Scientist: The target is a Sel1 repeat family protein from Litoribrevibacter.

Target sequence: MRLFQFCADRGHVLASSVYGHILLFRGVSPWDKKQGVDYLSYAAEQGDAKAAYQMSELISEETFGLQGDEGRIFGYLLMAAKADHLLAQQKLLALVESGSVHRLADMNSTDKAFIKQLQSRHC

Starting minibinder sequence: MSENETREEREARIFAVMDRFSGELREIHAALFDAIEAPGGDREADARALRLYDETTRRIEAEV

Computed backbone of the complex, before any changes:
Amino acid sequence: MRLFQFCADRGHVLASSVYGHILLFRGVSPWDKKQGVDYLSYAAEQGDAKAAYQMSELISEETFGLQGDEGRIFGYLLMAAKADHLLAQQKLLALVESGSVHRLADMNSTDKAFIKQLQSRHC
Amino acid sequence: MSENETREEREARIFAVMDRFSGELREIHAALFDAIEAPGGDREADARALRLYDETTRRIEAEV
Repeated sequence: MRLFQFCADRGHVLASSVYGHILLFRGVSPWDKKQGVDYLSYAAEQGDAKAAYQMSELISEETFGLQGDEGRIFGYLLMAAKADHLLAQQKLLALVESGSVHRLADMNSTDKAFIKQLQSRHC
Repeated sequence: MSENETREEREARIFAVMDRFSGELREIHAALFDAIEAPGGDREADARALRLYDETTRRIEAEV
């Protein structure tokens, strides 16, 4: 029995994130890749920072049948950045500084404060 | 293993063992991420990540 798949199928968040990454990078079939995306998506929605970052990358590249969605990309990057994911923080700041993300006006005050604090670290 | 365990009790025990290895799971996760980020695809980094995955799986299996 594959223990990681067993646990991932039953909602174990960290197992889903690890097994999802395994399927994406060792899987050889379209089904392995799709299953890997599904496990990562679940883990990201449950707050796993690395899964959230990976989802932002997959959506941005429109990989594995995912469609680009600027709002989803921003949301996943923000989630990962709040969990101290360095690359996510850098990419989030680049989006904010470029003015390409129109969702800043829709953000709650806590998230705006977080981005402001993040900006000050890089100045 | 205990013949007194229900299927549901066994599943909960496996989750509990998996949770005990949370640190190792995070190490596997970090190793996989490092392997993905390697320029031009690093087969050595991939192999190290997969060895860690396989070894951790065996350690968990020994406890369940």

Colleague: All structures and effects here come from computational prediction, with no binding measured.

Scientist: What does R to E at binder position 26 do?

Colleague: Predicted binding is unchanged, so the starting design remains the baseline. Both side chains rest against target L14 from the binder's first helix. Leucine has no charge to pair with, which may be why reversing the charge matters so little.

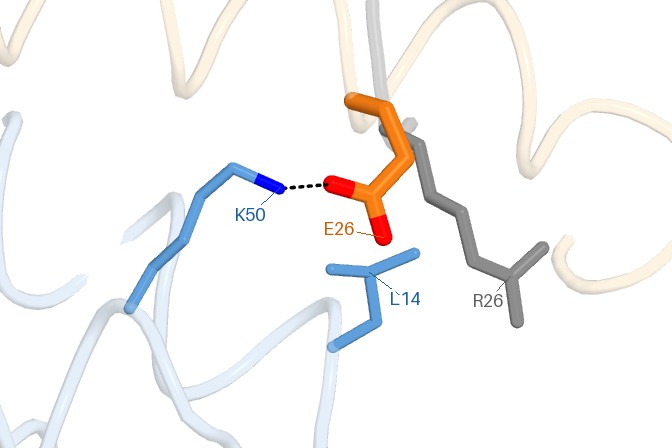
R to E at position 26 near target L14 and K50, with the old side chain gray, the new one orange and target residues blue. These views use one predicted model apiece and draw its polar contacts as dashes; the discussion ignores those that don't recur across predictions.

Scientist: And L to M at position 50, in the second helix?

Colleague: That is predicted to be advantageous, and it becomes the baseline. Methionine lies against target R26, as leucine does, but its flexibility may let the helices settle differently. Binder I36 now reaches target H21, and binder H29 trades a hydrogen bond to H21 for one to target D48.

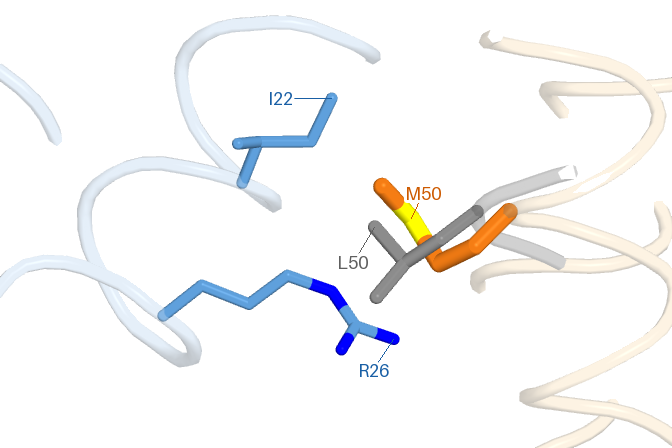
L to M at position 50, beside target I22 and R26.

Scientist: What about L to I at position 32?

Colleague: The swap is predicted to be tolerated, and the baseline stays. Either isomer covers target H21 and I22, so this spot seems to accept both hydrophobic shapes.

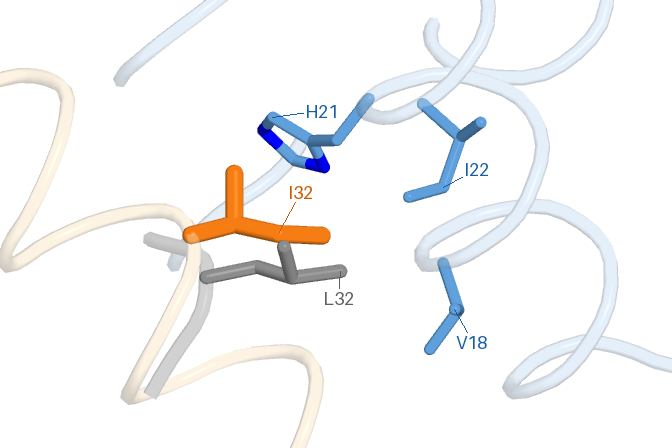
L to I at position 32, with target V18, H21 and I22.

Scientist: How does Y to H at position 53 fare?

Colleague: This variant is predicted to bind more weakly and is dropped. The tyrosine, on the second helix, sits against target F4, V18 and I22. Histidine keeps F4 and I22 and picks up target M1, but loses V18. A smaller, more polar ring probably covers this greasy patch less well.

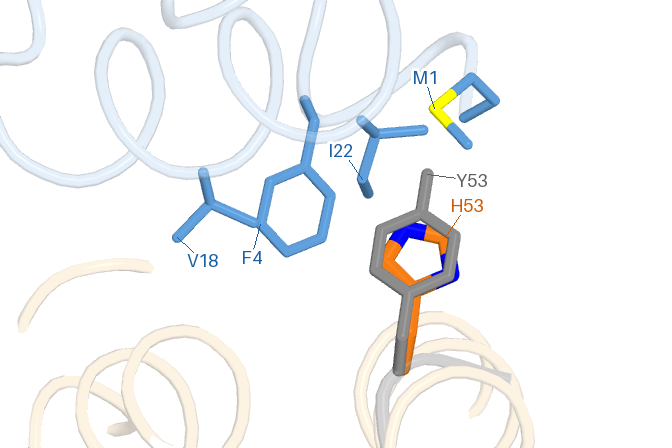
Y to H at position 53, among target M1, F4, V18 and I22.

Scientist: Suppose we swap D to S at position 46.

Colleague: Predicted binding holds steady, as does the baseline. The aspartate forms a salt bridge with target R26, whereas serine touches target F25 instead. The bridge looks dispensable, perhaps because water competes for both charges.

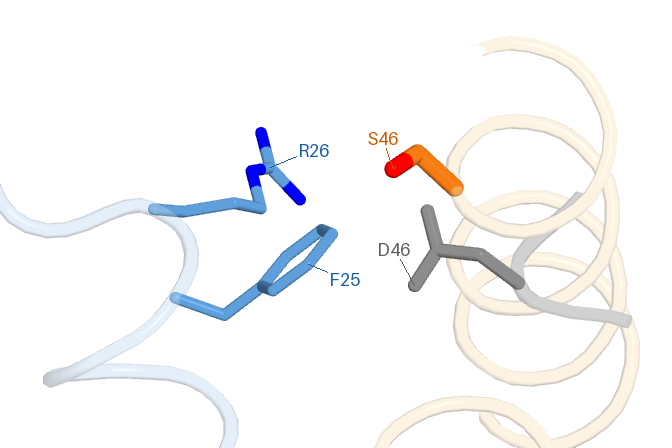
D to S at position 46, near target F25 and R26.

Scientist: What about L to N at position 32 together with F to L at position 33?

Colleague: Predicted binding is reduced, so neither is kept. Asparagine retains target H21 but loses I22. Next door in the first helix, phenylalanine spans target S17, H21, L40, K50 and Q54, while leucine reaches only K50. Both swaps shrink the hydrophobic contact, and this variant cannot separate their effects.

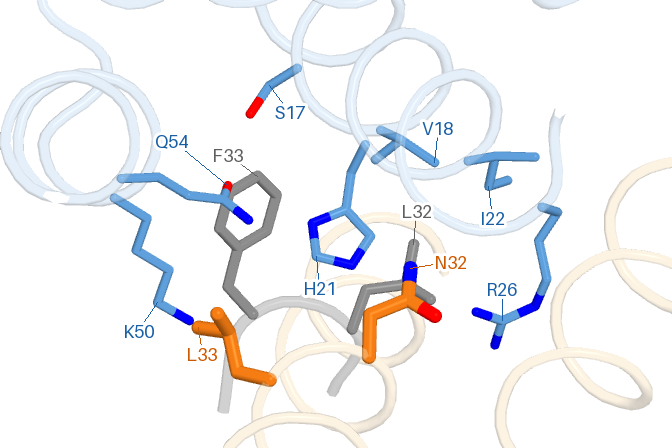
L to N at position 32 and F to L at position 33, with target S17, H21, I22, K50 and Q54.

Scientist: And F to Q at position 33 alone?

Colleague: It is predicted to be tolerated, leaving the baseline in place. Glutamine only grazes target K50, Y53 and Q54, so the ring's broad contact appears unnecessary. That points toward position 32 as the trouble in the previous pair, though glutamine is an imperfect stand-in for leucine.

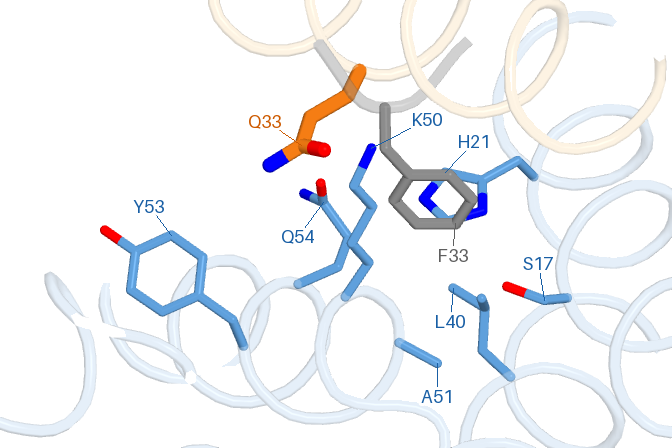
F to Q at position 33, with target S17, H21, L40, K50, Y53 and Q54.

Scientist: What happens with H to Y at position 29?

Colleague: Predicted binding is about the same, and the baseline keeps histidine. That residue touches target L14, V18 and K50 and hydrogen-bonds to S17 and D48. Tyrosine lies against S17 and K50 and bonds to the backbone of target A51. The site seems to have room for a larger ring with a different polar partner.

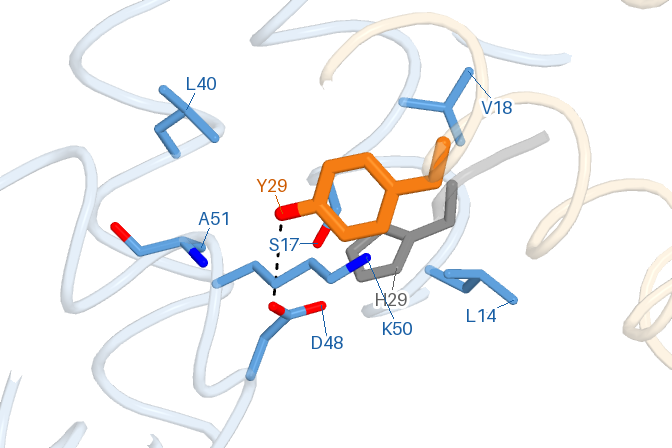
H to Y at position 29, with target L14, S17, V18, D48, K50 and A51.

Scientist: How about L to K at position 25 with E to Q at position 37?

Colleague: The pair is predicted to be severely damaging and is discarded. In the baseline, binder L25 nestles against target F4 and L14, while binder E37 touches target Y53 and hydrogen-bonds to H85. The variant has no reliably placed complex, so its contacts are unknown. Burying a lysine in a hydrophobic patch could be costly, but either swap may contribute.

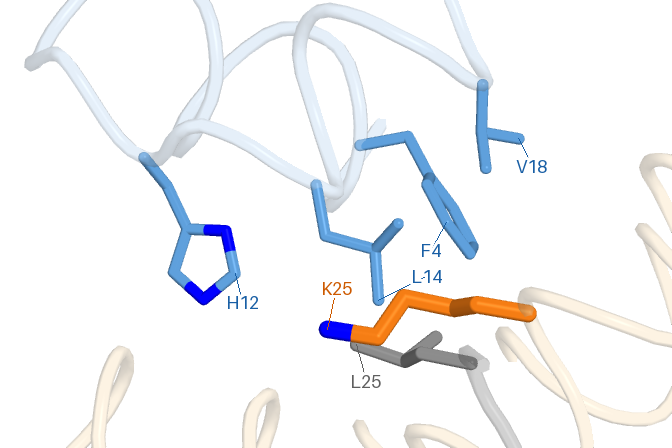
L to K at position 25, near target F4, H12, L14 and V18.

Scientist: What does F to L at position 15 give?

Colleague: A variant predicted to bind much more tightly, which becomes the baseline. Phenylalanine, early in the first helix, touches target C7, R10 and H12, and leucine keeps C7 and H12. Binder M18 gains target H12, and binder I28 gains target V18. The smaller side chain may let the helix seat better, though the contacts hardly explain so large an effect.

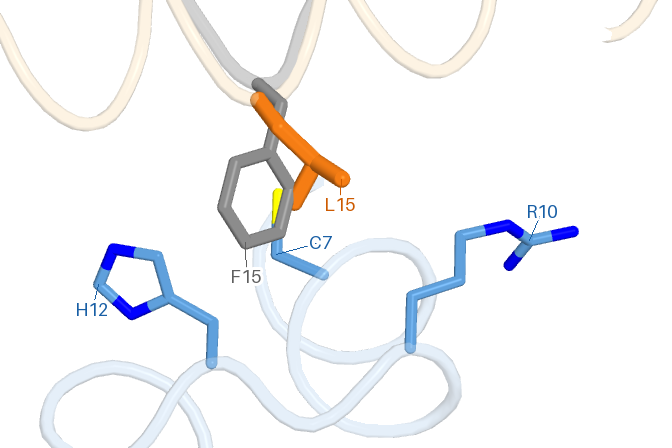
F to L at position 15, beside target C7, R10 and H12.

Scientist: And E to Q at position 37 by itself?

Colleague: Predicted binding is reduced, so glutamate stays. In this baseline it forms a salt bridge with target K50, hydrogen-bonds to H85 and touches target Y53 and L87. Glutamine holds no lasting contact, and binder D34 also loses its bridge to K50, suggesting that the charge anchors this region. The loss is milder than with the earlier pair, which casts suspicion on the lysine at 25, although the baselines differ.

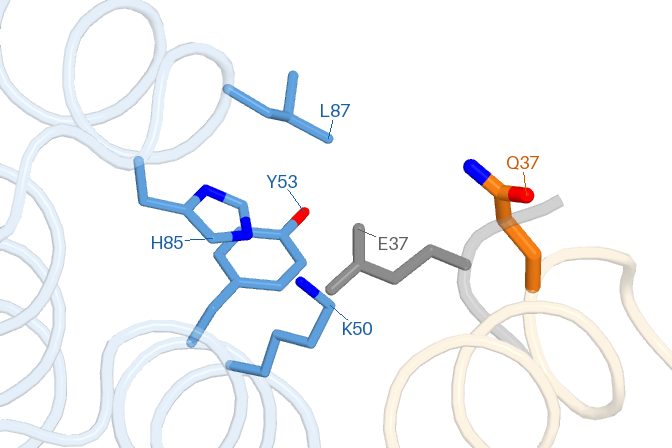
E to Q at position 37, with target K50, Y53, H85 and L87.

Scientist: What about Y to A at position 53 plus V to F at position 64?

Colleague: Predicted binding is sharply reduced, and both are left behind. Alanine gives up the tyrosine's contacts with target F4, V18 and I22, and binder E37 loses its salt bridge. Position 64, at the binder's tail, has no stable target contact with either residue. The missing ring is the likelier cause, in line with the histidine variant, but it is not isolated here.

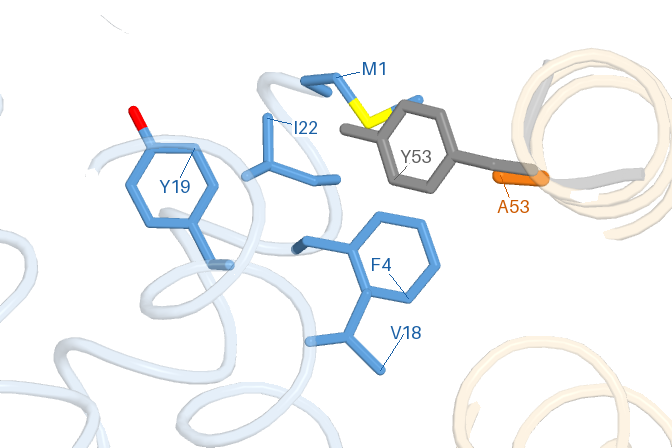
Y to A at position 53, with target M1, F4, V18, Y19 and I22.

Scientist: Take F to Y at position 33 with I to D at position 36.

Colleague: Together they are predicted to be tolerated, and the baseline stands. Tyrosine adds hydrogen bonding to target S17, including its backbone, and lies against H21, K50 and A51. Aspartate replaces isoleucine's contacts with target H21, F25 and Q54 by a hydrogen bond to H21. New polar bonds may offset lost packing, or both positions may simply be permissive.

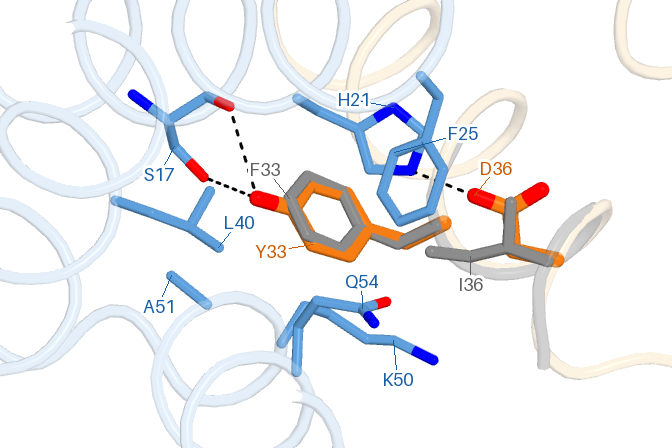
F to Y at position 33 and I to D at position 36, with target S17, H21, F25, K50, A51 and Q54.

Scientist: And H to W at position 29 with I to R at position 36?

Colleague: Predicted binding is improved, and both swaps enter the baseline. Tryptophan keeps histidine's hydrogen bond to target D48, loses the one to S17, and spreads across S17, V18, H21, L40, K50 and A51. Arginine retains isoleucine's contacts with target H21 and F25 and adds a salt bridge to target E61. Either could supply the gain, which comes even though binder E37 now sits near the like-charged target E57.

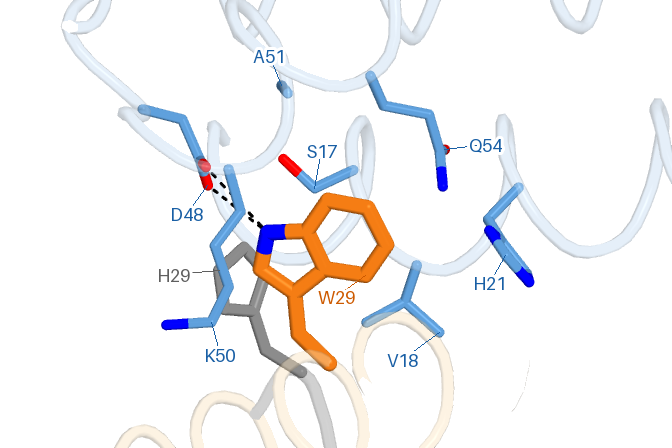
H to W at position 29, with target S17, V18, H21, D48, K50 and A51.

Scientist: What if we combine I to V at position 14 with R to I at position 36?

Colleague: That variant is predicted to bind more weakly, so the baseline is retained. Valine still touches target F6, with a shorter side chain. Isoleucine keeps target H21 and F25 but cannot pair with E61. Thinner packing, the lost charge or both could be responsible.

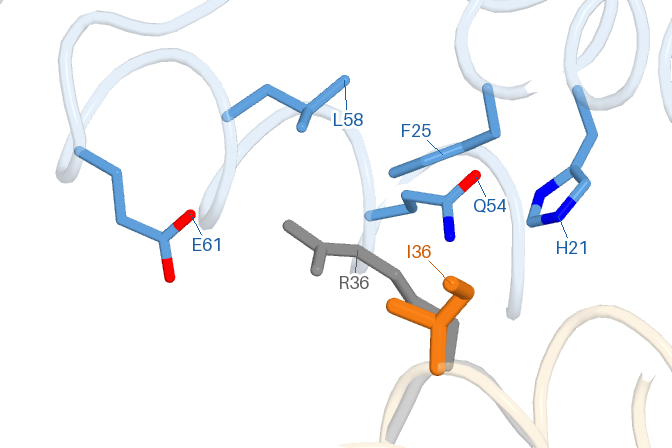
R to I at position 36, with target H21, F25, Q54 and E61.

Scientist: How about R to K at position 26?

Colleague: Predicted binding is unchanged, and arginine stays. Lysine rests on target L14 just as arginine does. The bridge from binder R36 to target E61 disappears with no apparent cost, so that bridge may not be essential.

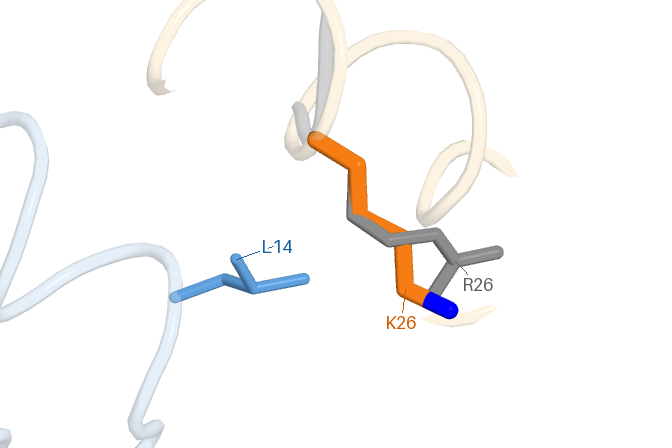
R to K at position 26, beside target L14.

Scientist: Which design comes out best overall?

Colleague: The one carrying F to L at position 15, H to W at 29, I to R at 36 and L to M at 50. It is predicted to bind much more tightly than the start, with a confidently modelled interface.

Its sequence is: MSENETREEREARILAVMDRFSGELREIWAALFDAREAPGGDREADARAMRLYDETTRRIEAEV

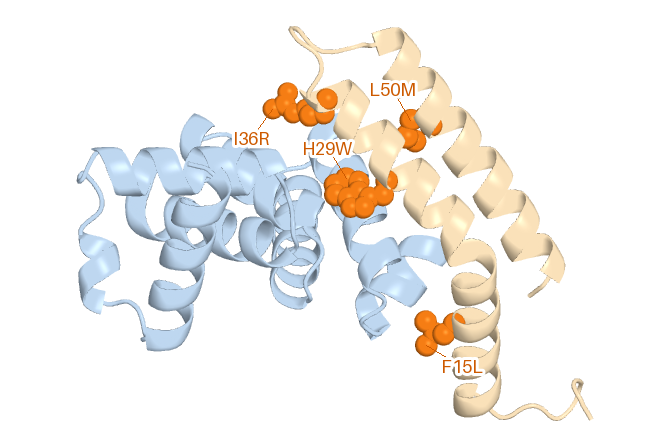
The whole final complex, with the target pale blue, the binder pale orange and side chains that differ from the start as orange spheres.

Scientist: So what does this target want from a binder?

Colleague: The predictions favor hydrophobic cover for the target's helical face. That means leucine rather than phenylalanine at binder position 15 by target C7 and H12, a large ring like tyrosine at 53 over target F4, V18 and I22, and methionine at 50 against target I22 and R26. They also appear to favor leucine at 25 on target F4 and L14, and leucine or isoleucine at 32 on target H21 and I22. Binder E11, I14, M18 and D19 extend the interface around target F6, R10 and H12, but none is varied alone.

Toward the more polar region, they favor tryptophan at 29, bonded to target D48, together with arginine at 36 near target E61. Glutamate beats glutamine at 37, though that comparison predates those two swaps. Binder positions 26, 33 and 46 look permissive. Avoid shrinking the ring at 53, and be wary of a charge at 25 or a polar side chain at 32.